Editing a minibinder against a Bacteroidales acyltransferase

A methionine sits on a loop of the target, an acyltransferase from Bacteroidales, between an arginine and a glycine, offering a binder both a greasy side chain and polar backbone. The starting design is a 66-residue, three-helix minibinder that lies across this loop and the neighboring helices and strands. All structures and binding outcomes here come from computation, not measurement.

Target sequence: MSWQKIHHGIKKTLYLMKFLLPTLFFNFYYLPFKQAIHLPIWIRKPHFHKLGGKVEIQCSHLRMGMIRLGMFGGHMYPNNGIHWTHRGKIIFKGSCIIGNNSFIVTGKDSEVVFGDDFMATTSIKLISFIGVTFGVHARVGYESVIMDTNFHPIYDMEKKRFKKAYGPINIGDNCWFGLQCVIMHSVTIPPYCIFGLRSVVTRGGQYESYCVHGGSPIRVLSRNMKRIIGQDKIYQYKREEA

Starting binder: MYKRWFSEEEKEGLSEEDRIDEDAFDYAHEVTDELLEESGLSGEAAEALRVFLDWFLFFEYMFKDL

The predicted pose of the binder on its target:
């Protein structure tokens, strides 16, 4: 065993302890013992602004690291880990990635559900005081915001009442949101919807399965379109293929 | 069965730390699944072995070059 290998091993051990200690704490703090021993949730660099609420895994097939919080996207963004302000309830239905530089804010009566195979690779803001539900295979692009309340209602002078400015967000299976999308309160999205970058998804929009949506105001841009997760390999850029 | 989050090509876009961690998860889970399938175990015995193997193989991978 060379001195360089011993030193390298010490550095790996210190790195793993910094990752493993928050992971051990998080699993045994939130999960029943039978689930926690699997270490299903691995959390990197958590910032616990409010360490409350409930976290449940409603999945029969637990595996170590099936849920990854605060990792991926590190070289594109500062290694900020994940910011956690949790008061309500989060339910994981299976595997999930919520990447580096992400912020989770839940109010005490909020329920957030992540369907199996959820991925937001980096830098999302989820702000839920009512409820947000994602179906299976949801994909949320970098720097997207999901917010189920405007906090402050707007007064409707014609109807002489405050316009309701909150309501649940329900996203169907296999929806894909591009870079910097904003998903606002009181939205129900049917399955298999694609949203182009910087889409502002509001209650008033018209959303159709197997369509690409975009533009301002948001509209259907293309029909008979879908993303096939697992068959949509990242390009290997070559002259002959371009 | 375990499915990778990232293909080998996609791993090239990850930071070095993320890449190493994903390689360790892929290794641990894939080898664990092979061993459990070969064992024929089911129920609580299979689950206990899965927990142990996931842990053991992940750390085996992280320290394999020492």

Each candidate carries edits to the binder and is compared with the template, the best design so far, which at first is the starting binder.

The first candidate is T32Y/M62W. T32, on helix 2, only grazes target R63, while M62, on helix 3, lies against target L16 and hydrogen bonds to K12 through its backbone. Predicted binding is far weaker, and the template stays. No reliable pose emerges, so crowding by either large ring is only a guess.

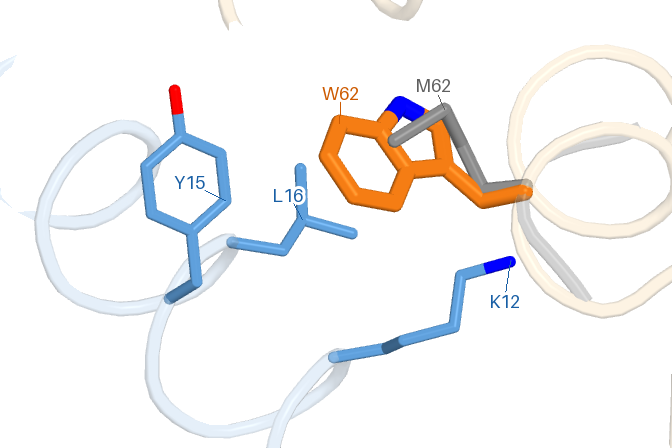
M62W beside target K12, Y15 and L16, with the old side chain in gray, the new one in orange and target residues in blue. Only one of the repeated predictions is pictured each time, with dashes for its possible hydrogen bonds; some don't hold up in repeat predictions, and the text doesn't count them.

E22D/H29L changes helix 2. E22 forms a salt bridge with target R68 and rests on F72; H29 hydrogen bonds to target R63 and the M64 backbone, touching both residues. The candidate underperforms badly in silico and is dropped. D22 keeps the salt bridge but loses F72, L29 retains only nonpolar contact with R63, and the pose shifts. Shorter reach at 22, lost hydrogen bonds at 29, or both may be responsible.

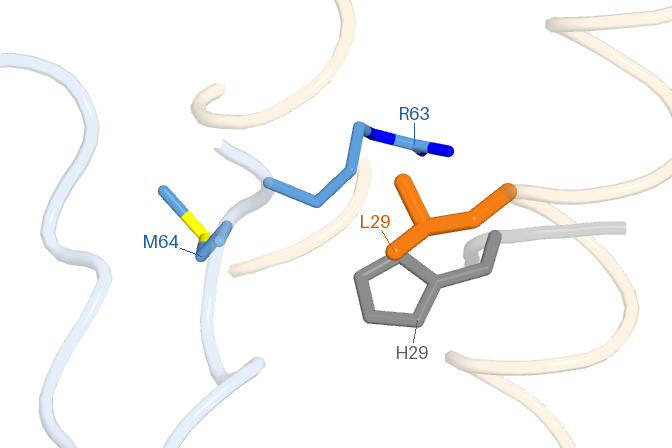
H29L with target R63 and M64.

In D54E/F63Y, both sites are on helix 3. D54 pairs with target R63 and touches M64, and F63 leans on target K12 and L16. Predicted binding is essentially unchanged, so the template stands. E54 adds a hydrogen bond to the target M64 backbone and Y63 adds one to T13, while binder M62 loses its bond to K12. Extra hydrogen bonds need not help, perhaps because polar groups give up water to make them.

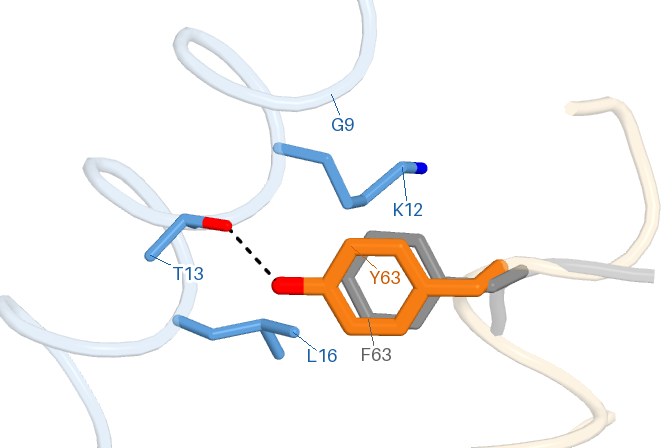
F63Y with target G9, K12, T13 and L16.

R50E/D54Q alters two charges on helix 3. R50 sits against target R63, positive beside positive, and D54 forms a salt bridge with that same arginine. This candidate outperforms the template in silico and replaces it. E50 hydrogen bonds to target H61, and Q54 trades the salt bridge for a hydrogen bond to the M64 backbone. Binder Y2 also settles against target R63. Relief of charge repulsion is a plausible reason, though neither edit is tested alone.

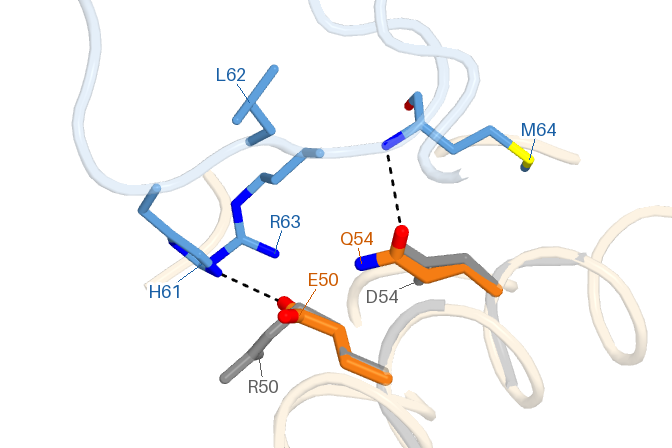
R50E/D54Q with target H61, L62, R63 and M64.

E47D/E50S shortens two helix 3 glutamates, which hydrogen bond to target H38 and H61, respectively. The candidate performs about like the template in silico and is not kept. Neither new residue holds a steady contact, suggesting that these histidine bonds contribute little. Removing R50 may have mattered more than introducing glutamate.

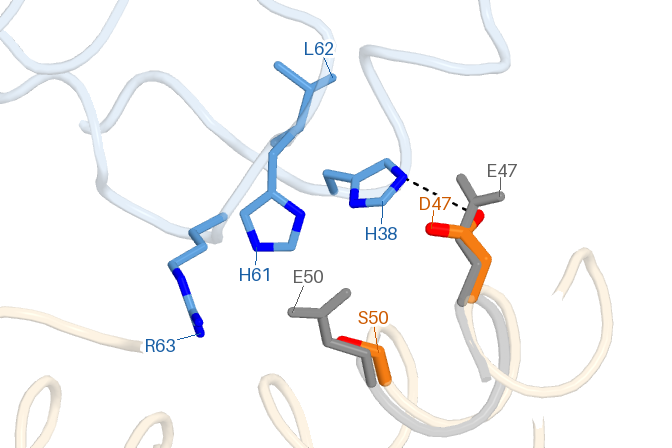
E47D/E50S with target H38, H61, L62 and R63.

Next comes L14T/F25Q. Loop residue L14 touches target F72 and bonds to H75 through its backbone, while F25, on helix 2, nestles among target W42, M64, G65 and R68. Predicted binding weakens sharply, and the edits are discarded. The binder has no dependable placement. Both edits make a hydrophobic side chain polar, which could undermine packing at either site.

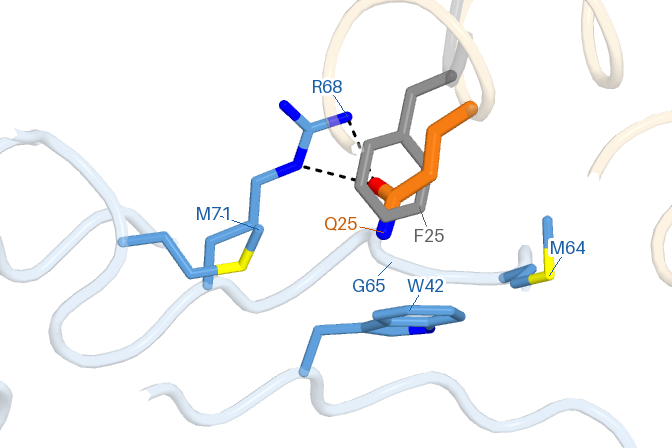
F25Q with target W42, M64, G65, R68 and M71.

F25V/Q54Y edits the phenylalanine beside target W42 and M64 together with the glutamine bonded to the M64 backbone. It underperforms by a wide margin in silico, leaving the template in place. V25 hardly reaches M64 and R68 and loses W42, while Y54 hydrogen bonds to target R63 instead of the backbone. Valine is probably too small to replace the ring, but the tyrosine may share the cost.

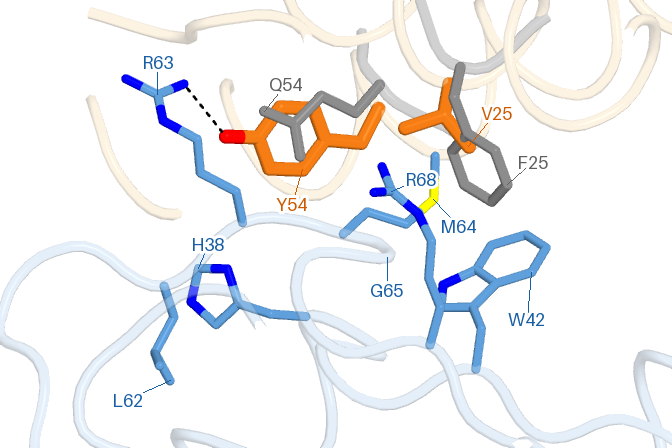
F25V/Q54Y with target W42, R63, M64, G65 and R68.

F58Q/F63L replaces two rings on helix 3. F58 covers target W42 and M64, and F63 contacts target K12, T13 and L16. Predicted binding is much weaker, and neither edit is retained. Q58 still touches the same pair, whereas L63 moves to target Y15. A polar amide is likely a poor partner for tryptophan and methionine even when it reaches them, although its effect is not isolated.

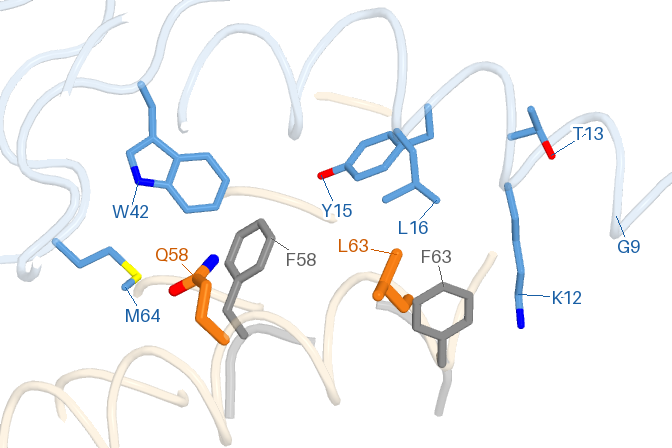
F58Q/F63L with target K12, T13, Y15, L16, W42 and M64.

In E17L/D65G, helix 2 residue E17 starts out hydrogen bonded to target Y15, and D65, in the binder's tail, just brushes target K5. Predicted binding holds level, and so the template remains. L17 lies against target Y15 and R44, G65 has no lasting contact, and binder W5 changes some partners. Nonpolar contact may substitute adequately for the hydrogen bond at 17.

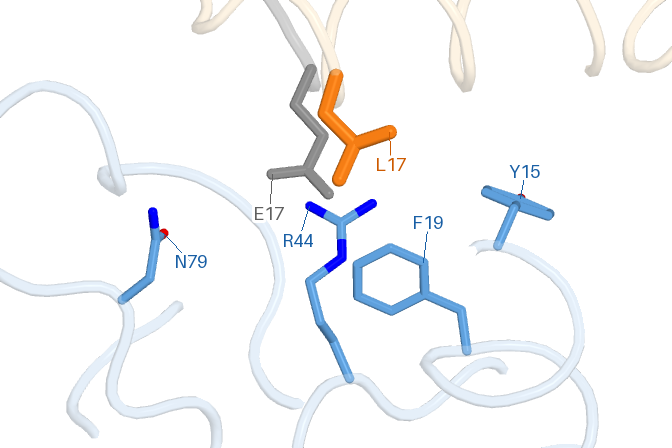
E17L with target Y15, F19, R44 and N79.

W5T/D21F removes one aromatic and introduces another. W5, in the opening loop, spreads over target S95, C96, I97, D117 and M119. D21, on helix 2, hydrogen bonds to target Y15 and forms a salt bridge with R44. Predicted binding is stronger, and this becomes the template. T5 hydrogen bonds to target R68, and F21 fits against Y15, L16, F19 and M71. Nearby, binder E16 gains a salt bridge with target K11, and binder I20 meets K12. That largely hydrophobic patch plausibly suits a ring better than a carboxylate, but the gain belongs to the pair of edits.

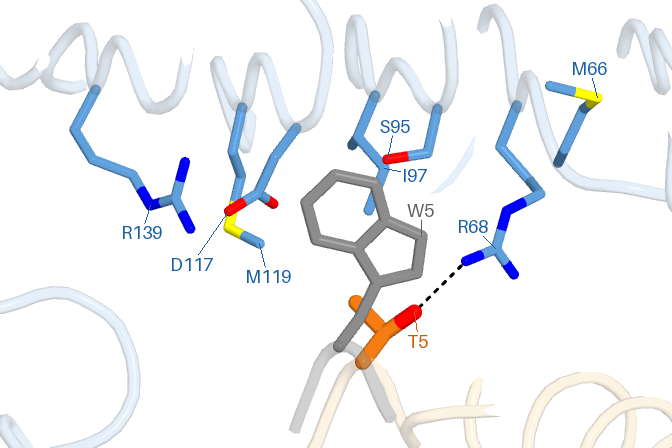
W5T with target M66, R68, S95, I97, D117 and M119.

E9D/E50F changes a helix 1 glutamate that hydrogen bonds to target Q236 and the helix 3 glutamate bonded to target H61. There is no clear change in silico, and the template carries on. D9 scarcely reaches Q236, and F50 rests on target H38 and H61. With glutamate, serine and phenylalanine all accommodated, position 50 appears permissive.

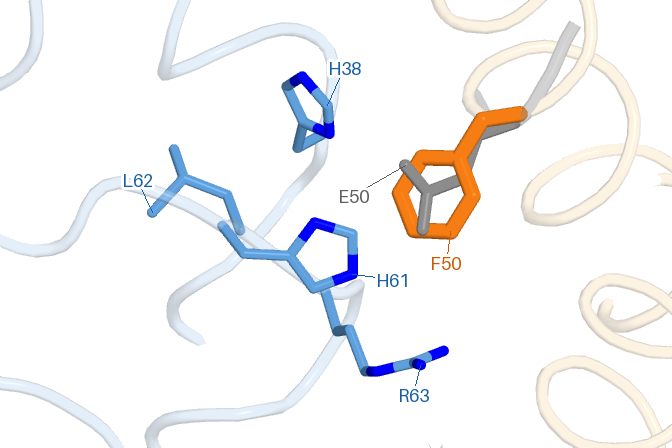
E50F with target H38, H61, L62 and R63.

E10Y/H29D involves E10, on helix 1 against target I234, and H29, which touches target R63 and bonds to the M64 backbone. The candidate falls far below the template in silico and is set aside. Y10 turns to target F72, and D29 forms a salt bridge with R63 but loses M64. Binder R4 also comes near the like-charged target R68. Both replacements of H29 give up M64, suggesting that this contact matters, though each comes with a second edit.

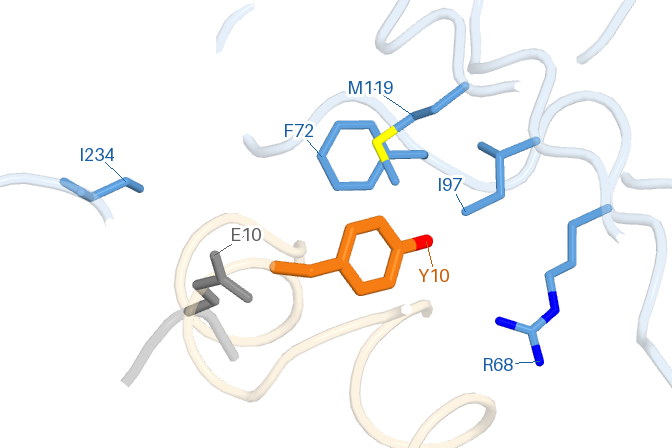
E10Y with target R68, F72, I97, M119 and I234.

E22Q/F25Y makes two conservative changes on helix 2, where E22 engages target R68 and F72, and F25 contacts target W42, M64 and G65. Predicted binding drops steeply, and the template is retained. Q22 keeps only a hydrogen bond to R68, and Y25 touches G65 and R68 but loses W42 and M64. The missing charge could be costly, as could a hydroxyl that displaces the ring from its hydrophobic partners.

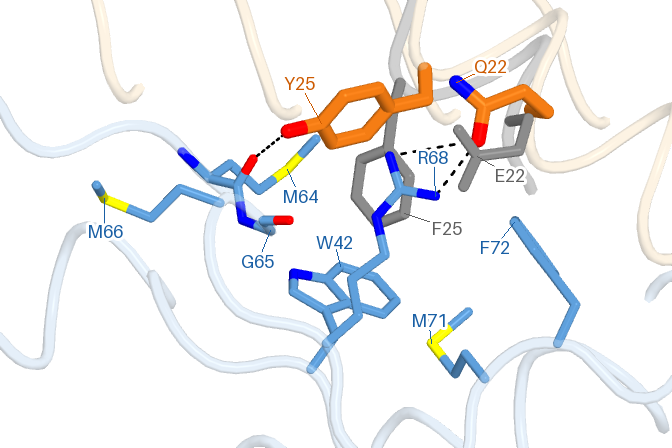
E22Q/F25Y with target W42, M64, G65, R68 and F72.

F63V/L66A trims the binder's C-terminal end, where F63 touches target T13 and L16, and L66 touches target G9 and I10. In silico the candidate roughly matches the template, which stays. Both smaller residues only skim the target helix, and binder D65 loses a salt bridge with target K12. This end seems to contribute little, which points toward F58Q as the larger problem in F58Q/F63L.

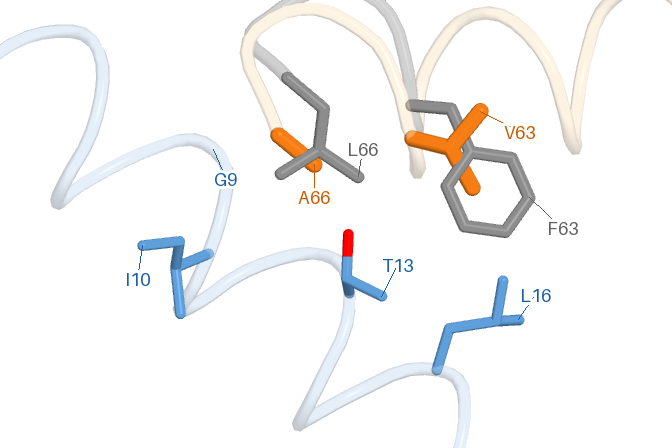
F63V/L66A with target G9, I10, T13 and L16.

In G13N/V51A, the helix 1 glycine bonds through its backbone to target H75, and V51, on helix 3, sits against target I37 and H38. Predicted binding is weaker, so the edits are left behind. N13 loses the backbone bond, A51 loses I37, and binder E16 and I20 part from target K11 and K12. Glycine may permit a close backbone approach, and valine may fill space that alanine leaves empty.

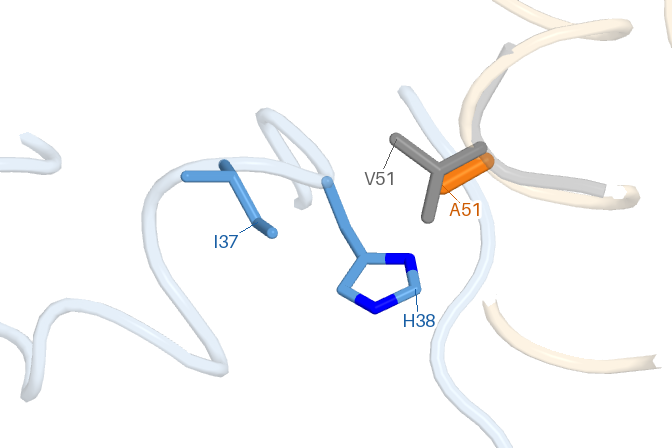
V51A with target I37 and H38.

E22I/Q54M puts hydrophobic residues in place of E22, the partner of target R68 and F72, and Q54, bonded to the target M64 backbone. It underperforms heavily in silico and is not adopted. I22 has only a faint contact with R68, and M54 touches M64 without the hydrogen bond. Binder H29 and E50 gain polar contacts with target R63, but these apparently cannot offset the losses.

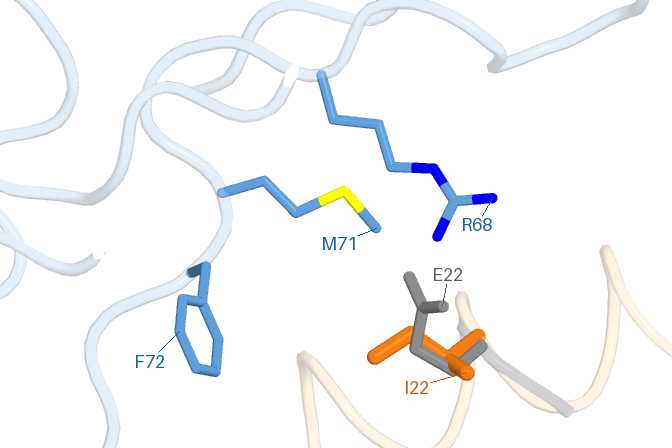
E22I with target R68, M71 and F72.

D18E/E22R changes two helix 2 acids. D18 touches target F72 and hydrogen bonds to its backbone, while E22 pairs with target R68. Predicted binding is far weaker, and the template is unchanged. No trustworthy pose is found. Arginine at 22 would be expected to repel R68, and the longer acid at 18 may misplace its hydrogen bond.

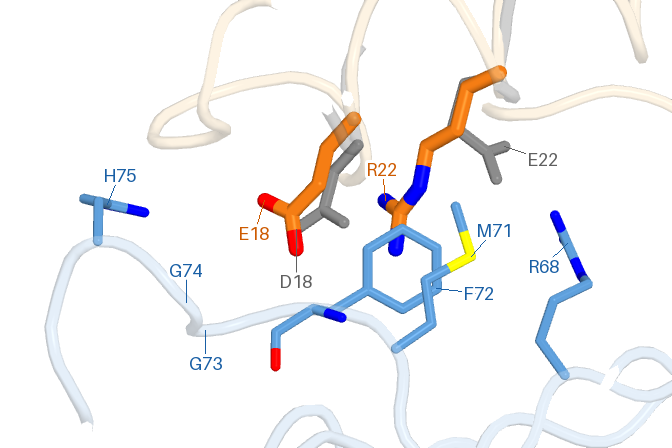
D18E/E22R, laid onto the template's pose, with target R68, M71, F72, G73, G74 and H75.

The best design carries W5T/D21F/R50E/D54Q. It outperforms the starting binder in silico, and its interface is predicted with confidence.

Final binder: MYKRTFSEEEKEGLSEEDRIFEDAFDYAHEVTDELLEESGLSGEAAEALEVFLQWFLFFEYMFKDL

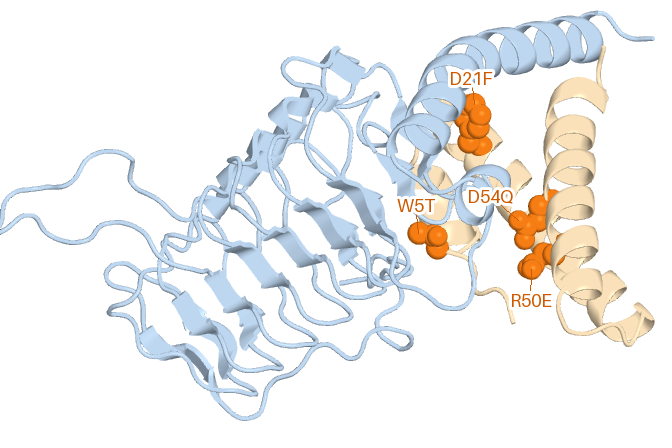
The final complex, with the target in pale blue, the binder in pale orange and the side chains that differ from the start as orange spheres.

The predictions favor a hydrophobic center built on helices 2 and 3, although paired edits leave each position's share uncertain. Binder F25 and F58 cover target W42 and M64, and F21 fills the patch around target Y15, L16, F19 and M71. Around these rings, the favored polar residues are glutamate at 22, reaching target R68 and F72, aspartate at 18 for the F72 backbone, and histidine at 29 and glutamine at 54 for the M64 backbone. Binder G13 and V51 also look worth keeping.

Positions 9, 17, 47, 50, 63, 65 and 66 accept at least some changes with little predicted effect, and position 5 does not need a large ring. The predictions argue against positive charge facing target R63 or R68, shortening or neutralizing binder E22, giving up the hydrogen bonds to the target M64 backbone, and placing smaller or more polar side chains at 25 or 58.